Researcher: The target is the FAD assembly factor SdhE from Pseudomonadota.

Target sequence: MTPEQEFNRLRWRCRRGMRELDTLLMTFAEQRYAVAGTAGQAAFRRLLSLPDPEIVALLDGRLRSDDADLAAVVAQVLGERLSGGDHGRG

Starting nanobody, numbered sequentially along the chain: EVQLVESGGGLVQPGGSLRLSCAASGLTDFSYQTIGWVRRAPGKGEELVARIRIYDGSTSYADSVKGRFTISADISKNTAYLQMNSLRVEDTAVYYCAKGLFSGSGSVSAVVYWGQGTLVTVSS

Backbone model:
């Protein structure tokens, strides 16, 4: 399978039918996946393999995973580094 | 839709063994999932007995069952198992297959999907 075919399949898996969830997953796939490293890429694929209620619970912070790589990807999907652009006093 | 179906419960004498099975359906990829077993004894709350993170085999057990119970999975059958050895009267409970995000020890608040349960009775 070509890298393009693999990425298209990944994007297809990001579509869960919930607008906000789909946006978060697709944004990570398009902007961060390529530079996430092997562990980050594997963890994102594991995230996409979970049922939607578990993905939502992770993103809402209601549940945590003891899989450290999965927890790190969840934080990156939420854009915690990028959402920090609302600086207080710098 | 995710469904979990337990089997293998029954009546057994103290010191005996049973193997519980949890057949899972509706999961995109069973090998990436975490499956657990929760039990509810009469008059007691729920106890997370064991869980397995299938993709890397990581397991954990409640102190009450360590050394006696073993959780495992067969990816080709989409099935998780709980092998229960050296059973005691105190192990009498309804056992539920559970799917969720198990972090920390013993919390059932991480359960998202429950099976219907299978009764295990340990009695002479």
């Amino acid at each position: 399978m070509t890298p393009e075919q693999e990425f298209n399949r990944l994007r297809w898996r990001c579509r869960r039918g919930m607008r906000e969830l789909d946006t978060l997953l697709m944004t990570f796939a398009e902007q961060r996946y390529a530079v996430a490293g092997t562990a980050g890429q594997a963890a994102f694929r594991r995230l996409l393999s979970l049922p939607d209620p578990e993905i939502v619970a992770l993103l809402d912070g209601r549940l945590r995973s003891d899989d450290a790589d999965l927890a790190a990807v969840v934080a990156q999907v939420l854009g915690e580094r990028l959402s920090g652009g609302d600086h207080g006093r710098g | 839709e995710v469904q979990l179906v337990e089997s293998g419960g029954g009546l057994v004498q103290p010191g005996g063994s049973l193997r519980l099975s949890c057949a899972a359906s509706g999961l995109t990829d069973f090998s990436y999932q975490t499956i657990g077993w929760v039990r509810r004894a009469p008059g007691k709350g729920e106890e997370l007995v064991a869980r397995i993170r299938i993709y890397d085999g990581s397991t954990s057990y409640a102190d009450s069952v360590k050394g006696r119970f073993t959780i495992s999975a067969d990816i080709s059958k989409n099935t998780a198992y709980l092998q229960m050895n050296s059973l005691r009267v105190e192990d009498t409970a309804v056992y539920y297959c559970a799917k969720g995000l198990f972090s920390g020890s013993g919390s059932v608040s991480a359960v998202v999907y429950w099976g219907q349960g299978t009764l295990v009775t340990v009695s002479s």

Modeller: All structures and binding effects here are computed rather than measured, so they may be mistaken.

Researcher: The first round is Leu101Ile, in the binder's CDR3. The leucine rests against the target's Leu58 and Leu63. What does its isomer do?

Modeller: It is expected to help, and Leu101Ile enters the baseline. Isoleucine keeps both contacts and also reaches the target's Glu54, Arg64 and Ser65. Branching closer to the backbone probably fits this patch better while keeping the side chain hydrophobic.

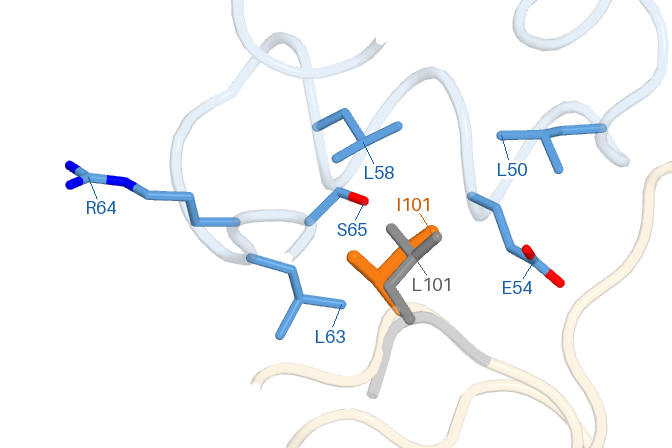
Leu101Ile, with the old side chain in gray, the new one in orange and target residues, including Glu54, Leu58 and Leu63, in blue. These views use one predicted model apiece and draw its polar contacts as dashes; the description keeps to bonds found in a majority of the models.

Researcher: In CDR1, the binder's Tyr32 lies against the target's Arg46 and Ser49. How does Tyr32Phe fare?

Modeller: The predicted effect is strongly negative, with no reliable placement of the nanobody on the target. Only the hydroxyl is removed, so its polarity may matter, but the tyrosine's packing contacts don't explain so large a loss.

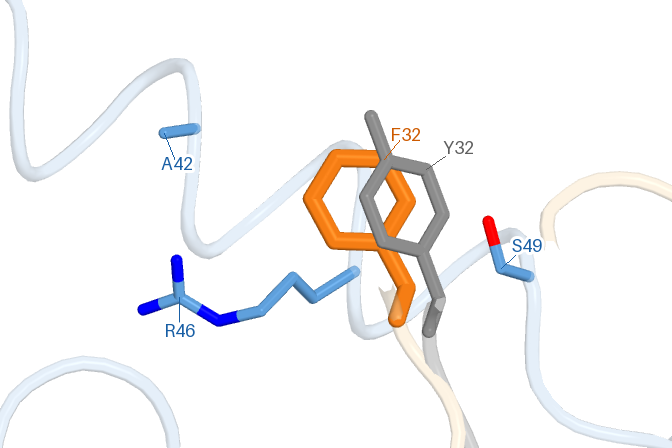
Tyr32Phe beside the target's Ala42, Arg46 and Ser49.

Researcher: What about Tyr113Lys? That CDR3 tyrosine sits against the target's Pro51.

Modeller: It is expected to hurt badly, and no convincing bound arrangement emerges. Aromatic rings often stack well on proline, and a flexible, charged lysine probably cannot replace that flat surface.

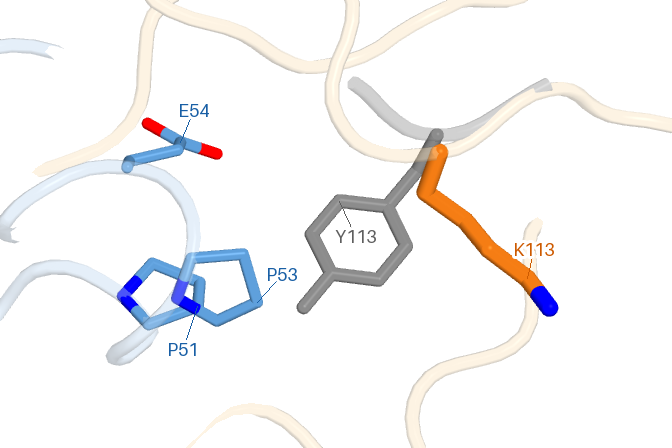
Tyr113Lys overlaid on the baseline pose, near the target's Pro51, Pro53 and Glu54.

Researcher: And Tyr113Val, which replaces the same ring on the target's Pro51 with a small hydrophobic group?

Modeller: This has a large negative predicted effect too, leaving the binding position uncertain. Valine may be too short to cover the proline, which suggests that hydrophobic character alone is insufficient.

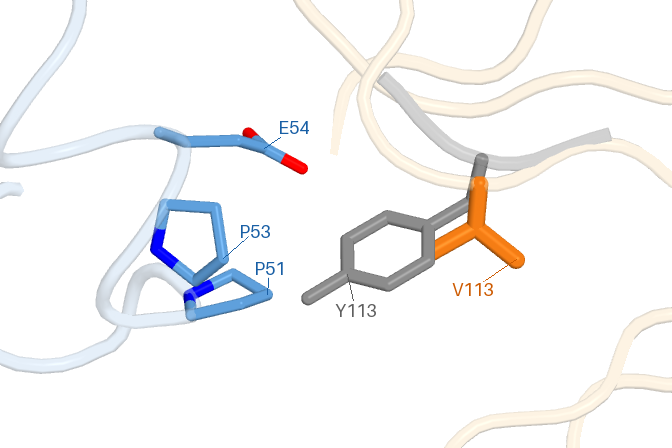
Tyr113Val placed on the baseline pose, with the target's Pro51, Pro53 and Glu54.

Researcher: The binder's Ile101 touches the target's Glu54, Leu58, Leu63, Arg64 and Ser65. What happens with Ile101Thr?

Modeller: Threonine is expected to hurt a great deal, and the complex cannot be modelled with confidence. It branches like isoleucine but is shorter and carries a hydroxyl, probably a poor match for the target's leucines.

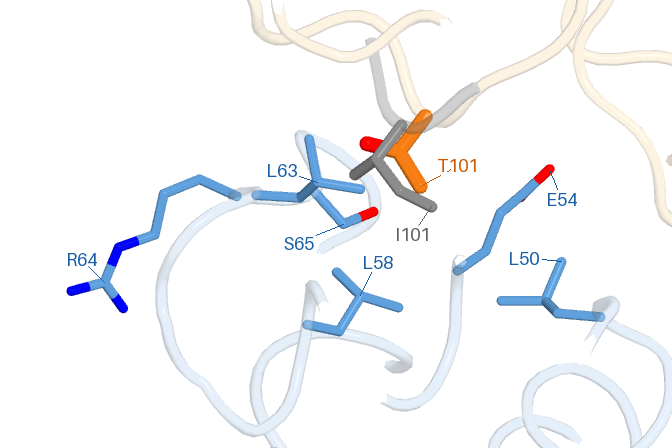
Ile101Thr among target residues including Leu50, Leu58 and Leu63.

Researcher: Next door in CDR3, Gly100 only grazes the target's Glu54. What does Gly100Ile do?

Modeller: Its predicted effect is sharply negative, with no dependable pose. There may be no room for a branched side chain, or the loop may need a backbone shape that glycine allows. The faint original contact cannot settle which.

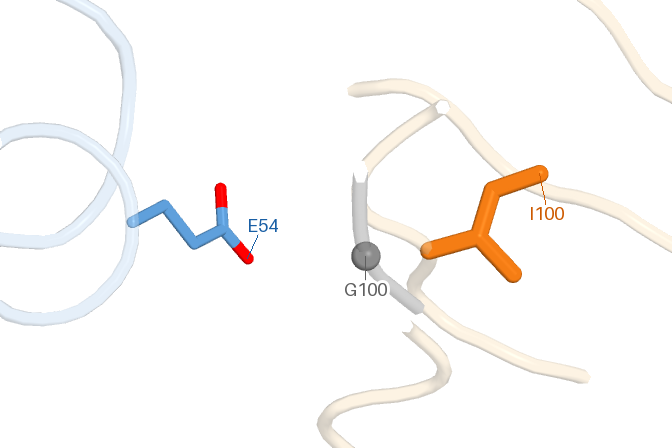
Gly100Ile next to the target's Glu54.

Researcher: Gly104Ala changes another CDR3 glycine, this one just brushing the target's Asp66. How does it compare?

Modeller: The predicted effect is about neutral, so the baseline keeps Gly104. Alanine has the same marginal contact with Asp66, and its methyl group seems to fit without adding anything useful.

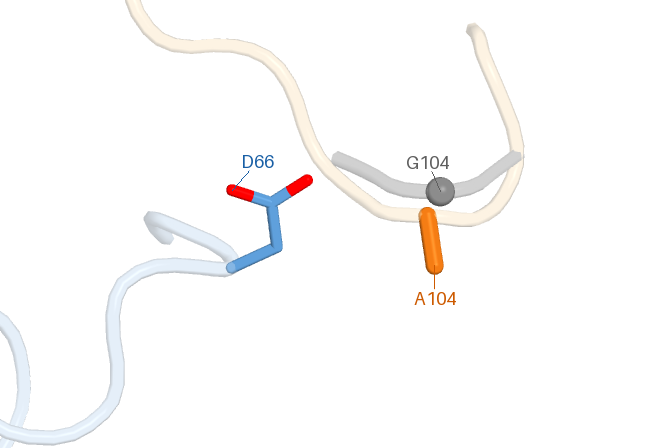
Gly104Ala next to the target's Asp66.

Researcher: Lys99, in the binder's CDR3, lies against the target's Pro51 and Glu54 and forms a salt bridge with the latter. What follows from Lys99Gly?

Modeller: That change is expected to hurt severely. The nanobody no longer has a well-defined position on the target. Glycine removes both charge and packing and may loosen the loop, so the loss can't be assigned to the salt bridge alone.

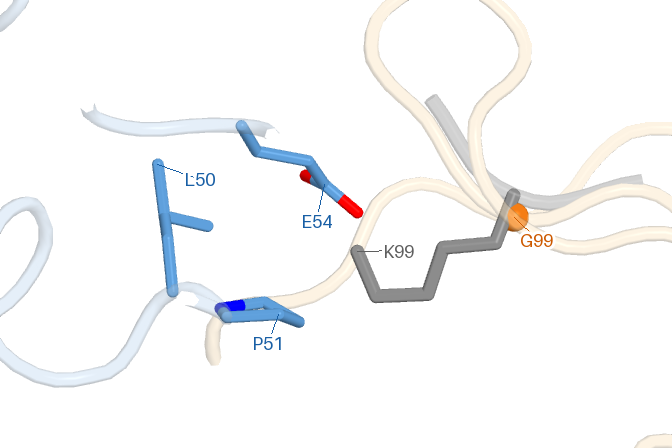
Lys99Gly superimposed on the baseline pose, with the target's Leu50, Pro51 and Glu54.

Researcher: In CDR2, the binder's Arg53 forms a salt bridge with the target's Asp66, hydrogen-bonds to its backbone and leans on Asp67. What about Arg53Asn?

Modeller: The predicted effect is heavily negative, and no trustworthy complex results. Asparagine can form hydrogen bonds, but it is short and neutral, whereas this acidic loop probably favors arginine's reach and positive charge.

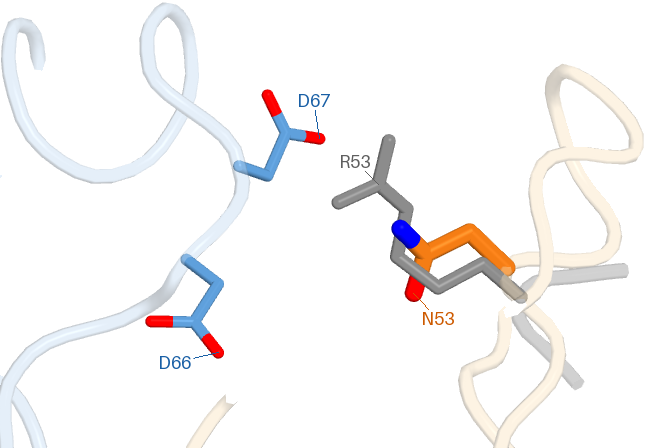
Arg53Asn facing the target's Asp66 and Asp67.

Researcher: Back at the binder's Tyr113, which covers the target's Pro51, how does Tyr113Leu do?

Modeller: Leucine is expected to hurt greatly, again without a credible pose. It is larger than valine and still no substitute. Taken with the lysine variant, this suggests that the position needs tyrosine's broad ring, though a role for the hydroxyl remains possible.

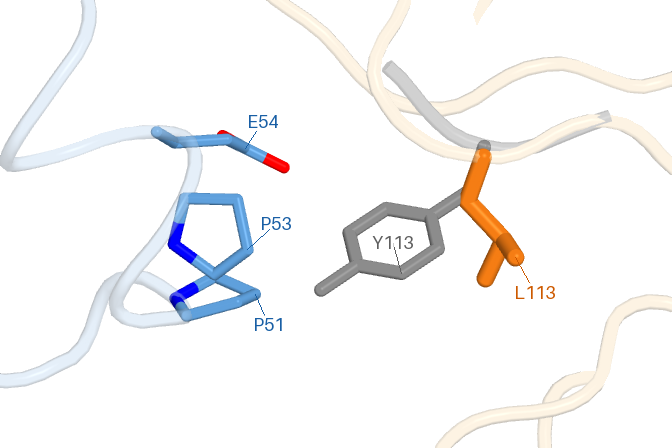
Tyr113Leu overlaid on the baseline pose, beside the target's Pro51, Pro53 and Glu54.

Researcher: Ile101Phe puts a ring where the binder's isoleucine meets the target's Leu58, Leu63 and their neighbors. What is the prediction?

Modeller: A large negative effect, with the bound arrangement unresolved. Phenylalanine is hydrophobic but may be too bulky here. With isoleucine ahead of leucine and far ahead of threonine, the site appears to select for size and shape as well as hydrophobicity.

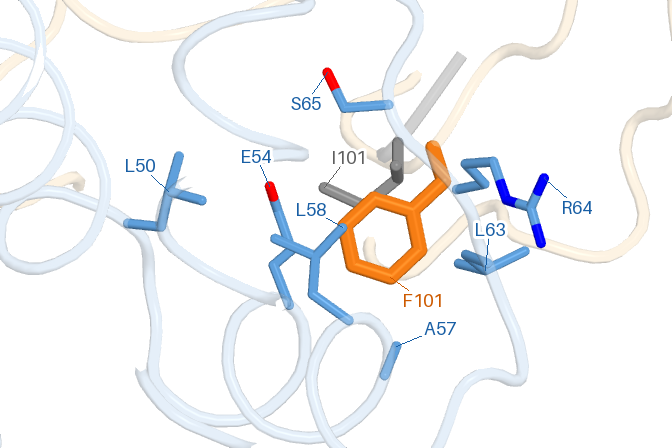
Ile101Phe placed on the baseline pose, among target residues including Ala57, Leu58 and Leu63.

Researcher: The binder's Ser103, in CDR3, makes only glancing contact with the target's Arg64 and Asp66. What does Ser103Pro bring?

Modeller: It is expected to hurt substantially, and there is no reliable pose to read contacts from. Proline restricts the backbone and removes its amide hydrogen, so it may distort the loop that carries the binder's Ile101.

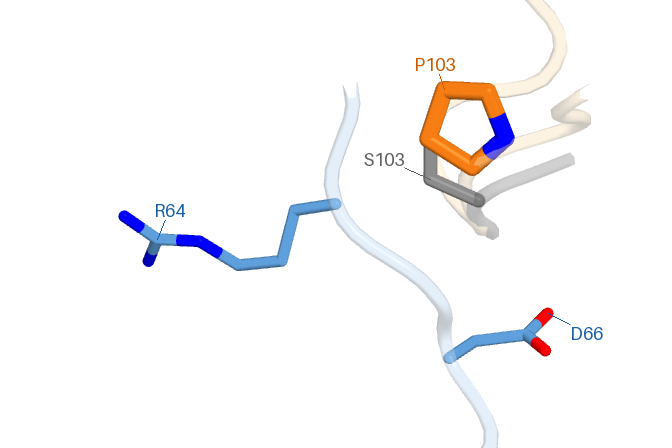
Ser103Pro superimposed on the baseline pose, near the target's Arg64 and Asp66.

Researcher: Arg53Trp swaps the binder's arginine on the target's Asp66 and Asp67 for another large side chain. How does that go?

Modeller: The predicted effect is very negative, and the nanobody's placement becomes doubtful. Tryptophan offers bulk and a hydrogen-bond donor, but its rigid, uncharged ring probably cannot reproduce arginine's pairing with Asp66.

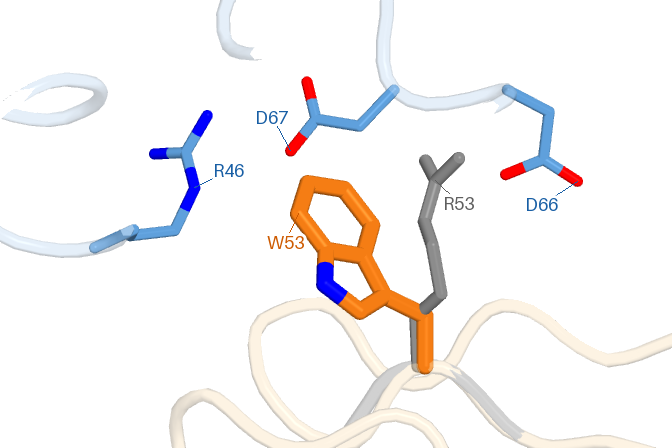
Arg53Trp overlaid on the baseline pose, with the target's Arg46, Asp66 and Asp67.

Researcher: Farther along CDR3, the binder's Ala110 scarcely reaches the target's Leu63. What about Ala110Gly?

Modeller: The predicted effect is positive, so the baseline now carries Leu101Ile + Ala110Gly. Glycine also only skims Leu63, so direct contacts don't explain the gain. Removing the methyl group may relieve crowding or let CDR3 bend more favorably.

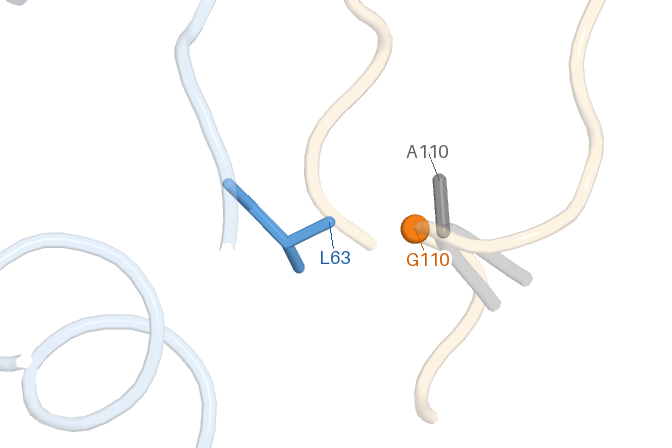
Ala110Gly near the target's Leu63.

Researcher: On that baseline, the binder's Arg53 still bonds to the target's Asp66 and rests on Asp67. What does Arg53Thr do?

Modeller: It is expected to hurt a lot. Threonine makes no consistent contact with the target, and the binder's Tyr55 also loses its packing against Asp67. A short, neutral side chain apparently cannot span the gap, and the disturbance may spread within CDR2.

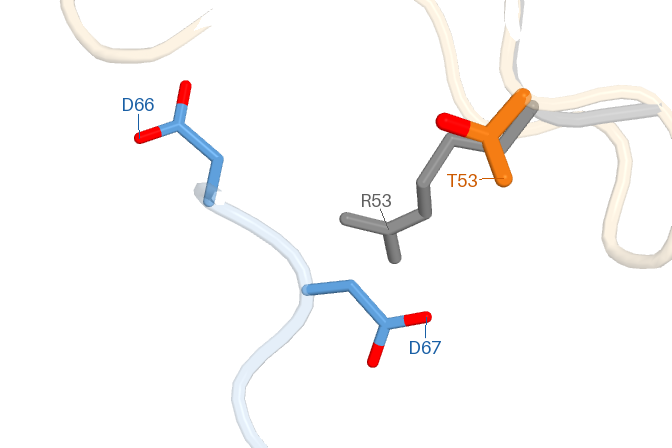
Arg53Thr opposite the target's Asp66 and Asp67.

Researcher: And Arg53Asn, replacing that same partner of Asp66 and Asp67, now that the binder has Gly110?

Modeller: Here too the predicted effect is strongly negative. Asparagine has no lasting hold on the target. The backbone of the binder's Gly104 gains a hydrogen bond to Asp66, but that seems far too little to replace arginine's interactions.

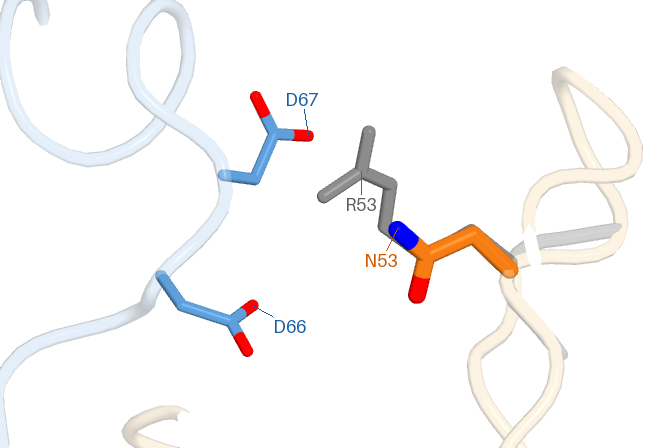
Arg53Asn with the target's Asp66 and Asp67.

Researcher: The binder's Gly110 has only a faint contact with the target's Leu63. How does the longer, hydrophobic side chain of Gly110Met fare?

Modeller: Methionine is expected to hurt badly, leaving no convincing model of the complex. Glycine ranks above alanine and far above methionine, which fits either tight space or a need for glycine's backbone freedom.

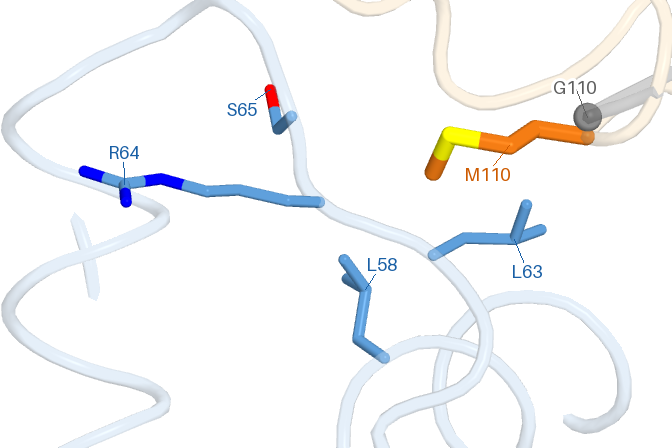
Gly110Met placed on the baseline pose, near the target's Leu58, Leu63, Arg64 and Ser65.

Researcher: What about Ser103Arg, where the binder's serine lightly brushes the target's Arg64 and Asp66?

Modeller: It is expected to make little difference, and the baseline keeps serine. The arginine settles against Arg64, and the backbone of the binder's Gly104 gains a hydrogen bond to Asp66. Repulsion between the arginines, or the cost of ordering a long side chain, may offset those contacts. Unlike proline, arginine probably leaves the loop's shape workable.

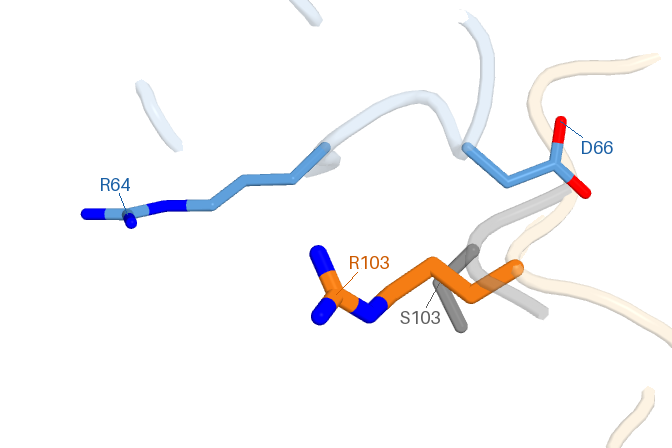
Ser103Arg beside the target's Arg64 and Asp66.

Researcher: Which design ranks highest overall?

Modeller: The one with Leu101Ile + Ala110Gly. Its predicted effect relative to the start is strongly positive, and its interface is modelled with moderate confidence. Its Ile101 lies against the target's Glu54, Leu58, Leu63 and Ser65, and its Phe102 forms a backbone-to-backbone hydrogen bond with the target's Asp66.

Final sequence: EVQLVESGGGLVQPGGSLRLSCAASGLTDFSYQTIGWVRRAPGKGEELVARIRIYDGSTSYADSVKGRFTISADISKNTAYLQMNSLRVEDTAVYYCAKGIFSGSGSVSGVVYWGQGTLVTVSS

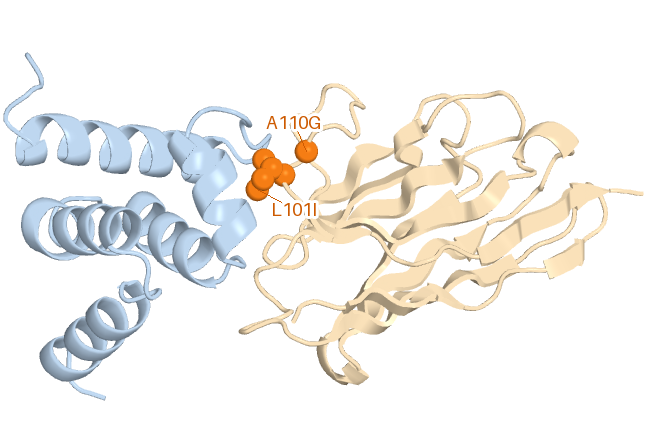
The whole final complex, with the target in pale blue, the binder in pale orange and the changes Leu101Ile + Ala110Gly as orange spheres.

Researcher: So what does this target want from a binder?

Modeller: The predictions favor positive charges facing its acidic residues. The binder's Arg53 and Arg51 pair with the target's Asp66, and the binder's Lys99 pairs with Glu54. The case is strongest for Arg53, where asparagine, threonine and tryptophan are all expected to hurt greatly. Arg51 is supported only by its modelled contact.

They also favor closely matched packing: isoleucine at binder position 101 against the target's Leu58 and Leu63, tyrosine at 113 over Pro51, and tyrosine at 32, hydroxyl included, beside Arg46 and Ser49. The binder's Val2, Leu27, Gln33, Tyr55, Phe102 and Val112 complete the modelled interface, though no round varies them.

Within CDR3, the predictions favor glycine at 100 and 110, while alanine at 104 and arginine at 103 are tolerated without benefit. They argue against bulk at 100 or 110, proline at 103, a polar or aromatic replacement at 101, and giving up the ring at 113 or the charged side chains at 53 and 99.